# An antibody Fv against ZapA

The binder covers a helical surface on the bacterial cell division protein ZapA, along with an adjoining loop. This surface mixes hydrophobic side chains, exposed backbone and charged groups, including several arginines. All structures and binding effects described here are computed predictions, not measurements.

Target sequence: MSAETVTLHILGKAYHVTSPADEVEALKATAQELDRRMHQVRDGSRVLDNERVAVMVALNALHESRALEQNVGDADGLREQLDALAERVAASVAEHLPAADS

Starting Fv: VH: QVQLQESGPGLVKPSETLSVTCTVSGGFSSSSYYVYGWIRQPPGKGLEWIGSIESSGSTNYNPSLKSRVTISVDTSKNQFSLKLSSVTAADTAVYYCARADVGNRPFFPEPVAVYFHHWGQGTLVTVSS VL: DIQMTQSPSTLSASVGDSVTITCRASQSINNDLAWYQQKPGKAPKLLIYKASTLYSGVPSRFSGSGSGTEFTLTISSLQPDDFATYYCQQAGSPLLTFGQGTKLEIK

This is the structural model for those sequences.
Amino acid sequence: MSAETVTLHILGKAYHVTSPADEVEALKATAQELDRRMHQVRDGSRVLDNERVAVMVALNALHESRALEQNVGDADGLREQLDALAERVAASVAEHLPAADS
Amino acid sequence: QVQLQESGPGLVKPSETLSVTCTVSGGFSSSSYYVYGWIRQPPGKGLEWIGSIESSGSTNYNPSLKSRVTISVDTSKNQFSLKLSSVTAADTAVYYCARADVGNRPFFPEPVAVYFHHWGQGTLVTVSS
Amino acid sequence: DIQMTQSPSTLSASVGDSVTITCRASQSINNDLAWYQQKPGKAPKLLIYKASTLYSGVPSRFSGSGSGTEFTLTISSLQPDDFATYYCQQAGSPLLTFGQGTKLEIK
Repeated sequence: MSAETVTLHILGKAYHVTSPADEVEALKATAQELDRRMHQVRDGSRVLDNERVAVMVALNALHESRALEQNVGDADGLREQLDALAERVAASVAEHLPAADS
Repeated sequence: QVQLQESGPGLVKPSETLSVTCTVSGGFSSSSYYVYGWIRQPPGKGLEWIGSIESSGSTNYNPSLKSRVTISVDTSKNQFSLKLSSVTAADTAVYYCARADVGNRPFFPEPVAVYFHHWGQGTLVTVSS
Repeated sequence: DIQMTQSPSTLSASVGDSVTITCRASQSINNDLAWYQQKPGKAPKLLIYKASTLYSGVPSRFSGSGSGTEFTLTISSLQPDDFATYYCQQAGSPLLTFGQGTKLEIK
């Protein structure tokens, strides 16, 4: 399994993330969504550092994940897929944005 | 698209309480973060912010009006209201309600920045004996 | 209490002109500033927020710049629909204030 270094831009800052080659496109899509959400929080907020913005985005993402789990009930396959995605996002964010986890 | 509609009495006597109500189409959301505001404009003059209430319930009032102003919410009627006590002719104005769309998710960091994205059409309230 | 001063109070221009309206804050508000357009008998309409971010549906001939205490709204290639009154509003404090307005009139 080859690993690649991917450069992501989030609020204009570069982050270098190691990714399995077959996960690179999913990682880039996740980073684009993260960047979009962080801009939304920043635009509605007075002067905040990127750490506080990232923490808030992560809190809302975790809230959405828990709400989705409850709405799906016993759909174990969907829960497992969502948990796996959340773990991958949290790992990527923690490596390069230490205050934010999925 | 949200619609905001002001309603009020049109005429208020001096020293009485001015009351205006804003009806919010679709009601109040628990999944988004909004700030609801009251802004007034005396005929031929500029805009004056009166006060705001956030999704959290936090209120802020214009210091020059604070002793006379109350903003309240009635979620069962999809309304928020302005009361301004002890009015004079200087309180004659078009009264606007407005909403700031701060975030489309429930958790949002303080302090918020308020930009009013949606406005009602305004209602004129005249203070006259 | 943050006071906002607009200049000029009245501005005359022709269709096709480019104009600039200035807003000054009594203390730093970083980039927490909005611009609104208001036509007679109508509610204000948001044009720009966060000093330079164009609100959805607003034509690209509107632009904003500045930070700290000095801000500008620029309207390039004026259209007939642009003759209106313009207000800035600071959001650098929970206690919001508007500038006194700038009336843009046809020359």

HC and LC denote the binder's heavy and light chains, each numbered sequentially rather than by an antibody scheme. In the starting model, the third HC binding loop, CDR-H3, makes most of the contacts, while the LC meets the target from Arg42 to Arg46. Each mutant is built from, and compared with, the best design so far.

## CDR-H3 across the helices and loop

HC p.Phe107Ser has a negative predicted binding outlook. Phe107 rests against target Leu59, Asn60 and His63, and its backbone hydrogen-bonds to Asn60. The serine mutant has no reliable modelled pose, plausibly because a small polar group cannot replace the ring's broad contact. Phe107 stays.

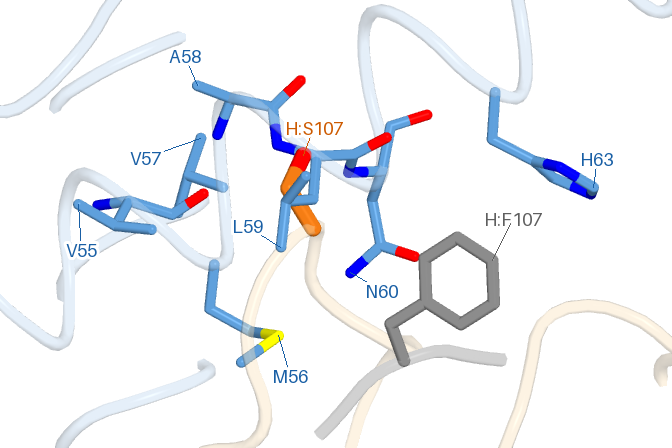
HC p.Phe107Ser laid onto the earlier pose near target Leu59, Asn60 and His63, with the old side chain gray, the new one orange and target residues blue. Only one of the repeated predictions is pictured each time, with dashes for its possible hydrogen bonds; the description keeps to bonds found in a majority of the models.

The mutant containing HC p.Val112Tyr is predicted to bind more loosely. Val112 hydrogen-bonds to target Arg46 through its backbone. Tyrosine could in principle do the same, but the complex becomes uncertain, so its bulk may disturb the loop's fit. The change is dropped.

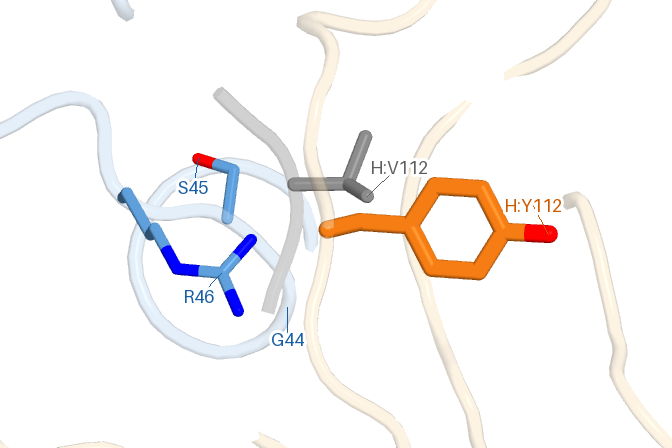
HC p.Val112Tyr beside target Gly44, Ser45 and Arg46.

With HC p.Val102Thr, predicted binding is diminished. Val102 lies against target Gly44, and the mutant cannot be placed with confidence. Threonine is nearly the same shape as valine, which suggests that its hydroxyl is unwelcome at this nonpolar contact. Valine is retained.

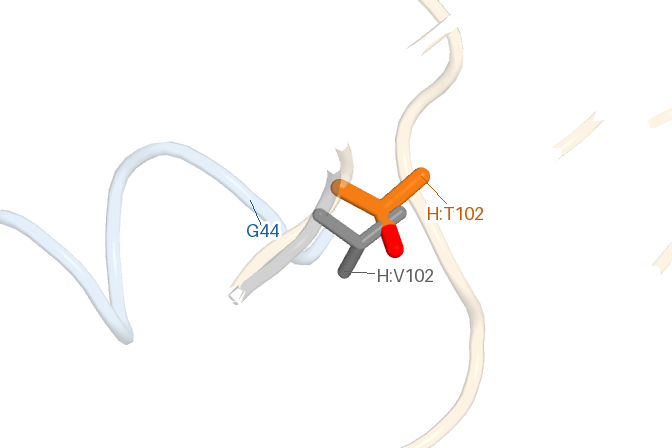
HC p.Val102Thr beside target Gly44.

For HC p.Val102Leu/p.Arg105Met, the predicted outlook is positive. Arg105 contacts target Arg37 and Asn60 and forms a salt bridge with Glu64, but sits close to the like charges of Arg36 and Arg37. Met105 gives up the bridge and lies against Arg37, Val41 and Asn60. Leu102 only grazes target Gln40 and Gly44, and HC Phe107 loses contact with Leu59.

Less repulsion and more hydrophobic contact at position 105 could explain the gain, although neither change is tested alone. This mutant becomes the best design so far.

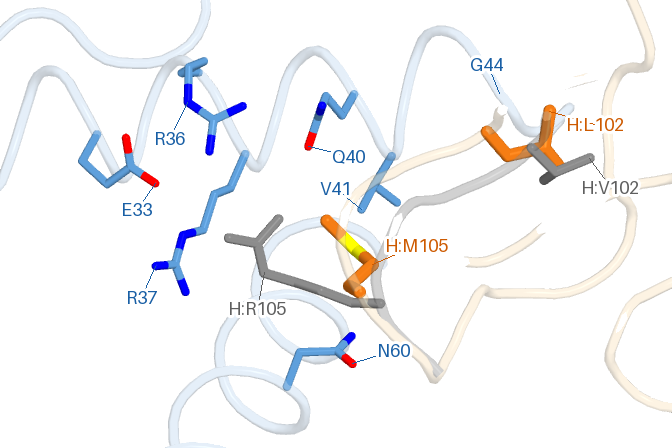
HC p.Val102Leu/p.Arg105Met near target Arg36, Arg37, Gln40, Val41, Gly44 and Asn60.

## The middle of CDR-H3 and its flanks

The mutant carrying HC p.Phe108Arg is expected to bind far more loosely. Phe108 covers target Val41 and Gly44, and no dependable pose emerges with arginine. A positive charge probably suits neither this nonpolar patch nor the arginine-rich surface around it. Phe108 stays.

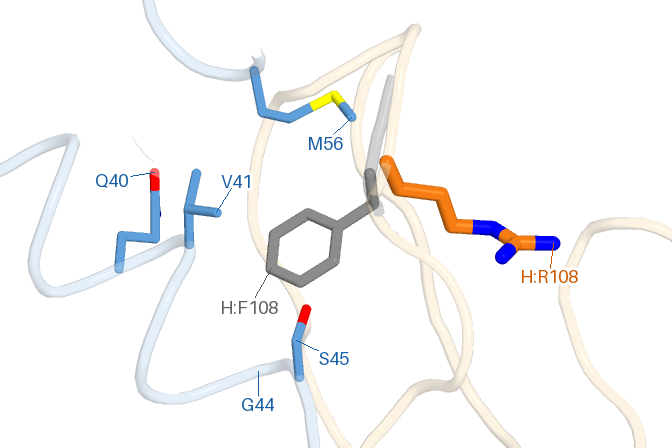
HC p.Phe108Arg near target Gln40, Val41 and Gly44.

HC p.Ala113Pro/LC p.Tyr49Arg greatly diminishes predicted binding. Ala113 makes a backbone-to-backbone hydrogen bond with target Gly44 and touches Ser45, while Tyr49, a framework residue, leans on Asp43. Proline has no amide hydrogen and restricts the backbone, which might explain why the pose becomes unreliable, but the arginine could also contribute. Neither change is kept.

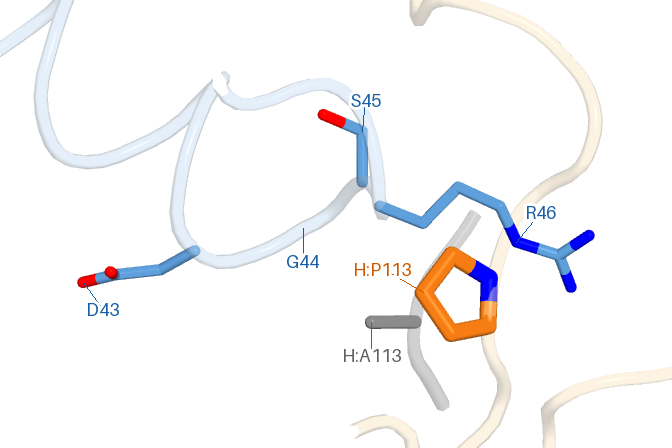
HC p.Ala113Pro near target Asp43, Gly44, Ser45 and Arg46.

The computed outlook for HC p.Pro109Ser is strongly negative. Pro109 nestles among target Val41, Val47 and Met56, a hydrophobic cluster that suits its ring. The serine mutant has no trustworthy placement, perhaps because it loses both nonpolar surface and loop rigidity. Proline is retained.

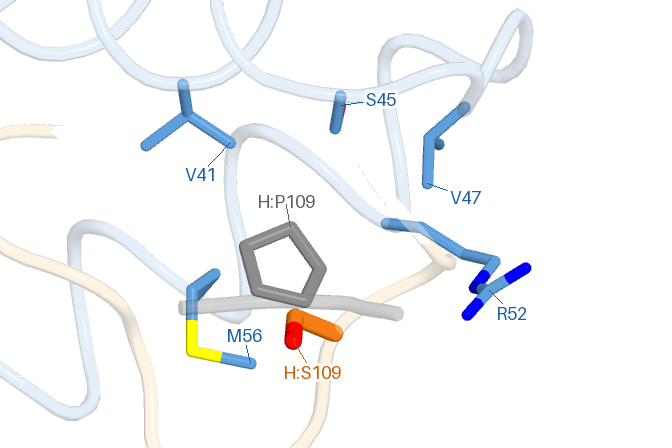
HC p.Pro109Ser laid onto the earlier pose near target Val41, Val47 and Met56.

The mutant containing HC p.Pro109Gly/LC p.Lys50Ser is predicted to bind much more weakly. Glycine removes the ring from that same cluster. Serine shortens Lys50, which lies against target Asp43 and hydrogen-bonds to the backbone of Arg42 and Ser45. The pose is uncertain, and either loss could be responsible. Both changes are discarded.

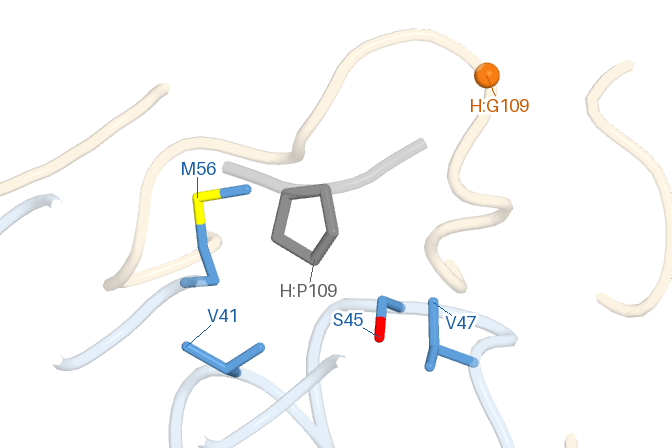
HC p.Pro109Gly laid onto the earlier pose near target Val41, Val47 and Met56.

With HC p.Phe107Tyr/p.Pro111Leu, modelled binding is reduced. Phe107 meets target Asn60 and His63, while Pro111 rests against Arg46 and shares a backbone hydrogen bond with it. The mutant does not settle convincingly on the target. The added hydroxyl or the bulkier leucine may fit poorly, but their effects cannot be separated, and neither is kept.

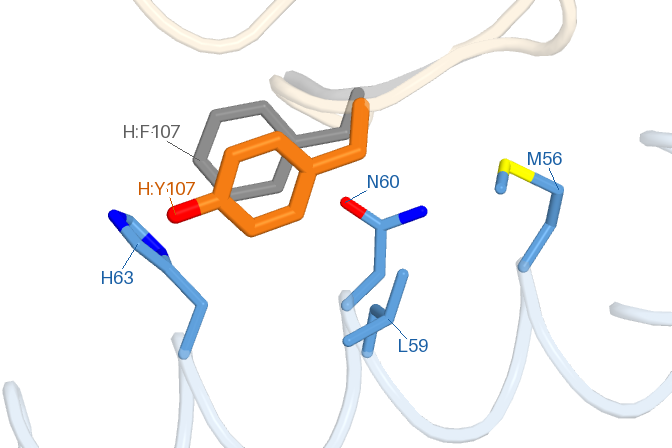
HC p.Phe107Tyr near target Leu59, Asn60 and His63.

HC p.Pro109Asp has a strongly negative predicted outlook. It trades the ring beside target Val41, Val47 and Met56 for a carboxylate, which would be costly to bury there, and the model gives no credible pose. Together with the serine and glycine mutants, this suggests a need for proline's nonpolar shape, its stiffness or both. Pro109 stays.

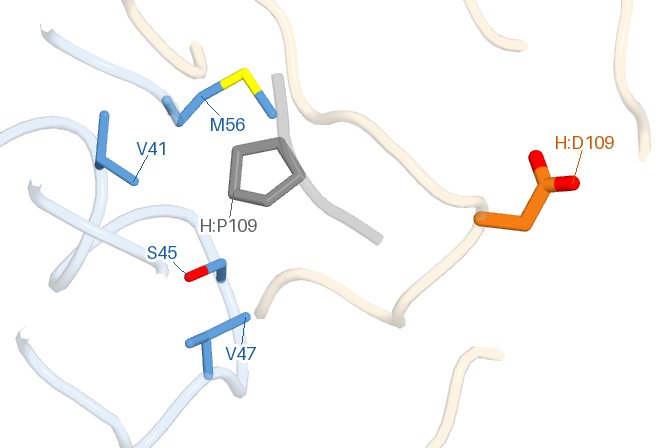
HC p.Pro109Asp laid onto the earlier pose near target Val41, Val47 and Met56.

The mutant bearing HC p.Met105Thr is expected to bind far less tightly. Met105 stretches across target Arg37, Val41 and Asn60, whereas the threonine mutant cannot be reliably positioned. Arginine and methionine are both long and flexible, so reach may matter here as well as charge. Methionine is retained.

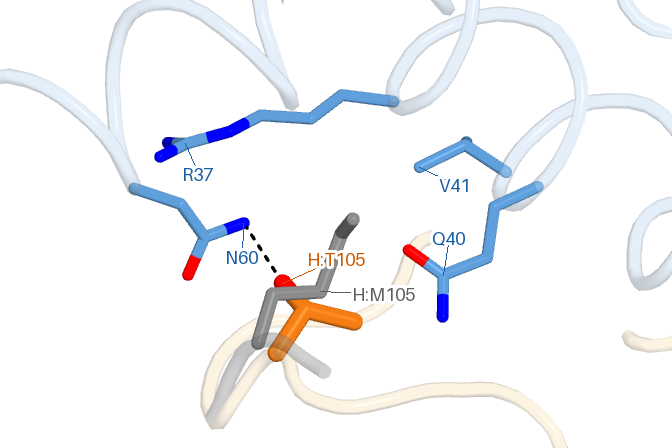
HC p.Met105Thr near target Arg37, Gln40, Val41 and Asn60.

## Target Arg42 to Ser45

LC p.Lys50Trp diminishes predicted binding. Lys50 offers hydrogen bonds to the backbone of target Arg42 and Ser45, and a positive charge beside Asp43. A bulky, neutral ring probably cannot fill those roles, and the mutant's pose is doubtful. Lysine stays.

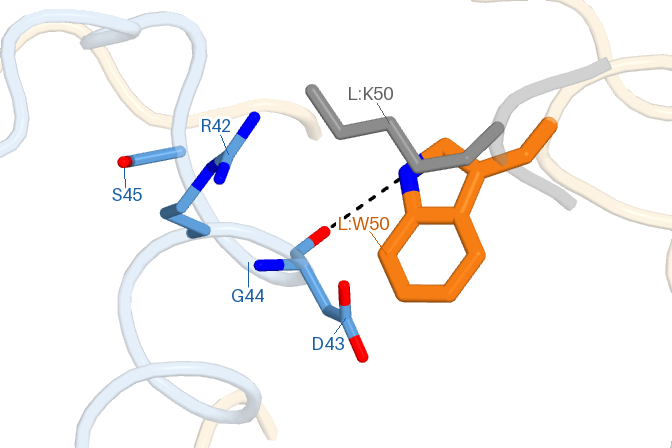
LC p.Lys50Trp near target Arg42, Asp43 and Ser45.

For HC p.Ala113His, the computed outlook is negative. Ala113 sits against target Ser45, close enough to pair its backbone with Gly44. Histidine yields no secure pose, possibly because it needs more room than this close approach allows. The change is dropped.

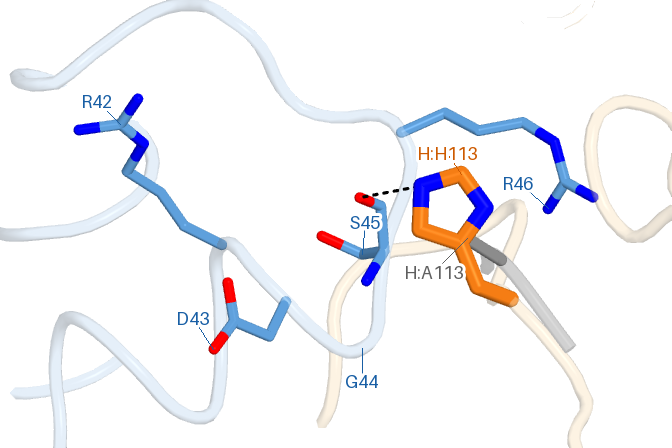
HC p.Ala113His near target Gly44, Ser45 and Arg46.

## Around target Arg46

The mutant containing LC p.Pro94Ile is predicted to bind more tightly. Pro94, in CDR-L3, rests against target Arg46, which Ile94 only brushes. Elsewhere, HC Phe108 gains contact with target Ser45, and LC Lys50 loses its hydrogen bond to the Arg42 backbone. These contacts do not clearly explain the gain. The mutant becomes the best design so far.

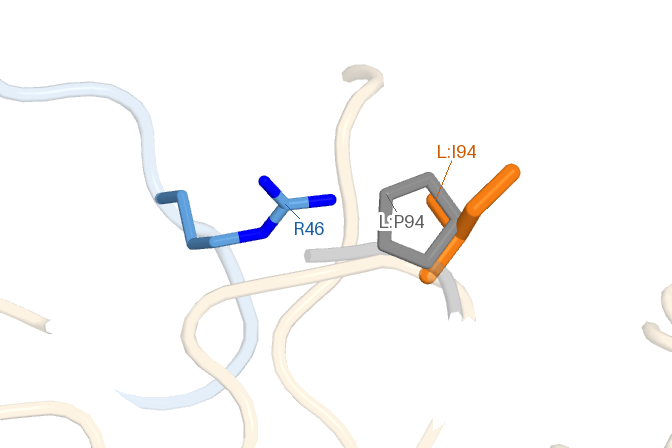
LC p.Pro94Ile beside target Arg46.

With LC p.Asp32Tyr, predicted binding is enhanced. Both side chains at this CDR-L1 position contact target Arg46. Aspartate forms no salt bridge with it, so an aromatic face may be the more useful partner for the arginine's flat, charged end. HC Asn104 also gains a backbone hydrogen bond to target Gln40, and LC Lys50 trades its bond to the Ser45 backbone for a salt bridge with Asp43. The change is carried forward.

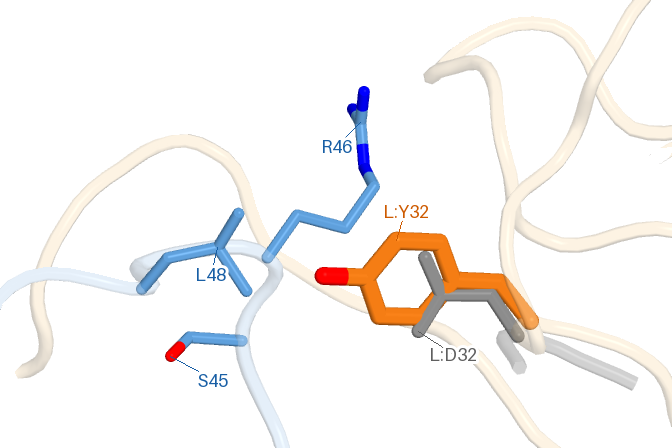
LC p.Asp32Tyr near target Ser45, Arg46 and Leu48.

HC p.Pro111Asp/LC p.Ile94Trp has a positive predicted outlook. Asp111 preserves proline's backbone hydrogen bond and close contact with target Arg46, and adds a salt bridge to it. Trp94, like isoleucine, makes only glancing contact with Arg46. Contact with target Ser45 passes from HC Phe108 to HC Pro109, and backbone hydrogen bonds from HC Glu110 to target Arg52 and from LC Ala91 to target Arg46 disappear.

The salt bridge is a plausible source of the gain, but no mutant isolates it. Both changes join the best design so far.

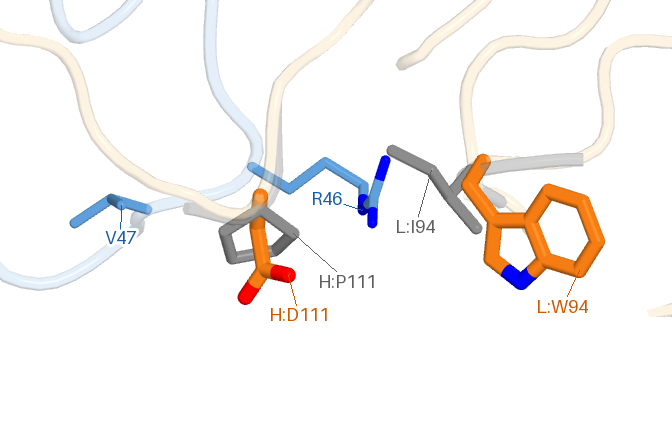
HC p.Pro111Asp/LC p.Ile94Trp near target Arg46 and Val47.

## The polar face at target Arg36, Gln40 and Asp43

The mutant carrying LC p.Tyr49Asn is expected to bind about as tightly as the best design so far. Tyr49 leans on target Asp43, whereas asparagine makes no consistent contact with the target. The ring therefore seems to contribute little in this design. The change is not adopted.

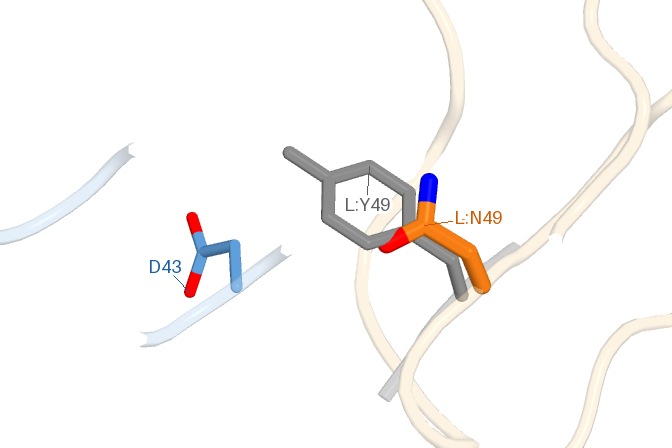
LC p.Tyr49Asn beside target Asp43.

HC p.Asn104Asp leaves predicted binding essentially unaffected. Asn104 hydrogen-bonds to target Arg36 and Gln40, engaging Gln40 through its backbone as well. Aspartate keeps the bonds to Gln40 and forms a salt bridge with Arg36. The cost of stripping water from the charges may offset that attraction. Asn104 stays.

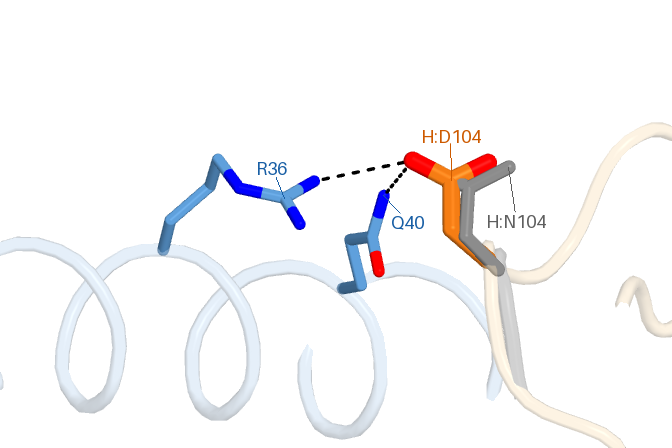
HC p.Asn104Asp beside target Arg36 and Gln40.

## The whole interface

The best design overall carries HC p.Val102Leu/p.Arg105Met/p.Pro111Asp and LC p.Asp32Tyr/p.Pro94Trp. It is predicted to bind far better than the starting Fv, and its interface is modelled with confidence.

Final Fv: VH: QVQLQESGPGLVKPSETLSVTCTVSGGFSSSSYYVYGWIRQPPGKGLEWIGSIESSGSTNYNPSLKSRVTISVDTSKNQFSLKLSSVTAADTAVYYCARADLGNMPFFPEDVAVYFHHWGQGTLVTVSS VL: DIQMTQSPSTLSASVGDSVTITCRASQSINNYLAWYQQKPGKAPKLLIYKASTLYSGVPSRFSGSGSGTEFTLTISSLQPDDFATYYCQQAGSWLLTFGQGTKLEIK

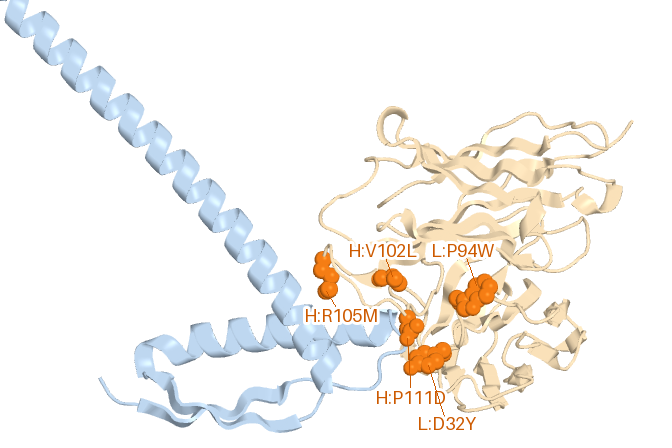
The whole final complex, with the target pale blue, the binder pale orange and side chains that differ from the start shown as orange spheres.

On the target's helices, the predictions favor nonpolar coverage: a long, uncharged Met at HC 105 across target Arg37, Gln40, Val41 and Asn60, Phe at HC 107 against Asn60 and His63, and Phe at HC 108 over Val41 and Gly44. HC Pro109 fits the target's Val41, Val47 and Met56 cluster, and an aliphatic residue suits HC 102.

Along the target loop, they favor backbone hydrogen bonds from HC 111 to 113, with compact Val112 and Ala113. Target Arg46 is best served by an acid at HC 111 and by LC Tyr32, which also hydrogen-bonds to its backbone in the final model. LC Lys50 complements target Asp43. There is more latitude at LC 49, at HC 104 between Asn and Asp, and apparently at LC 94, where Ile and Trp each appear in an improved mutant.

The predictions argue against small polar residues at HC 105, 107 and 109, a hydroxyl at HC 102, arginine at HC 108, aspartate at HC 109, and bulky rings at HC 112, HC 113 or LC 50.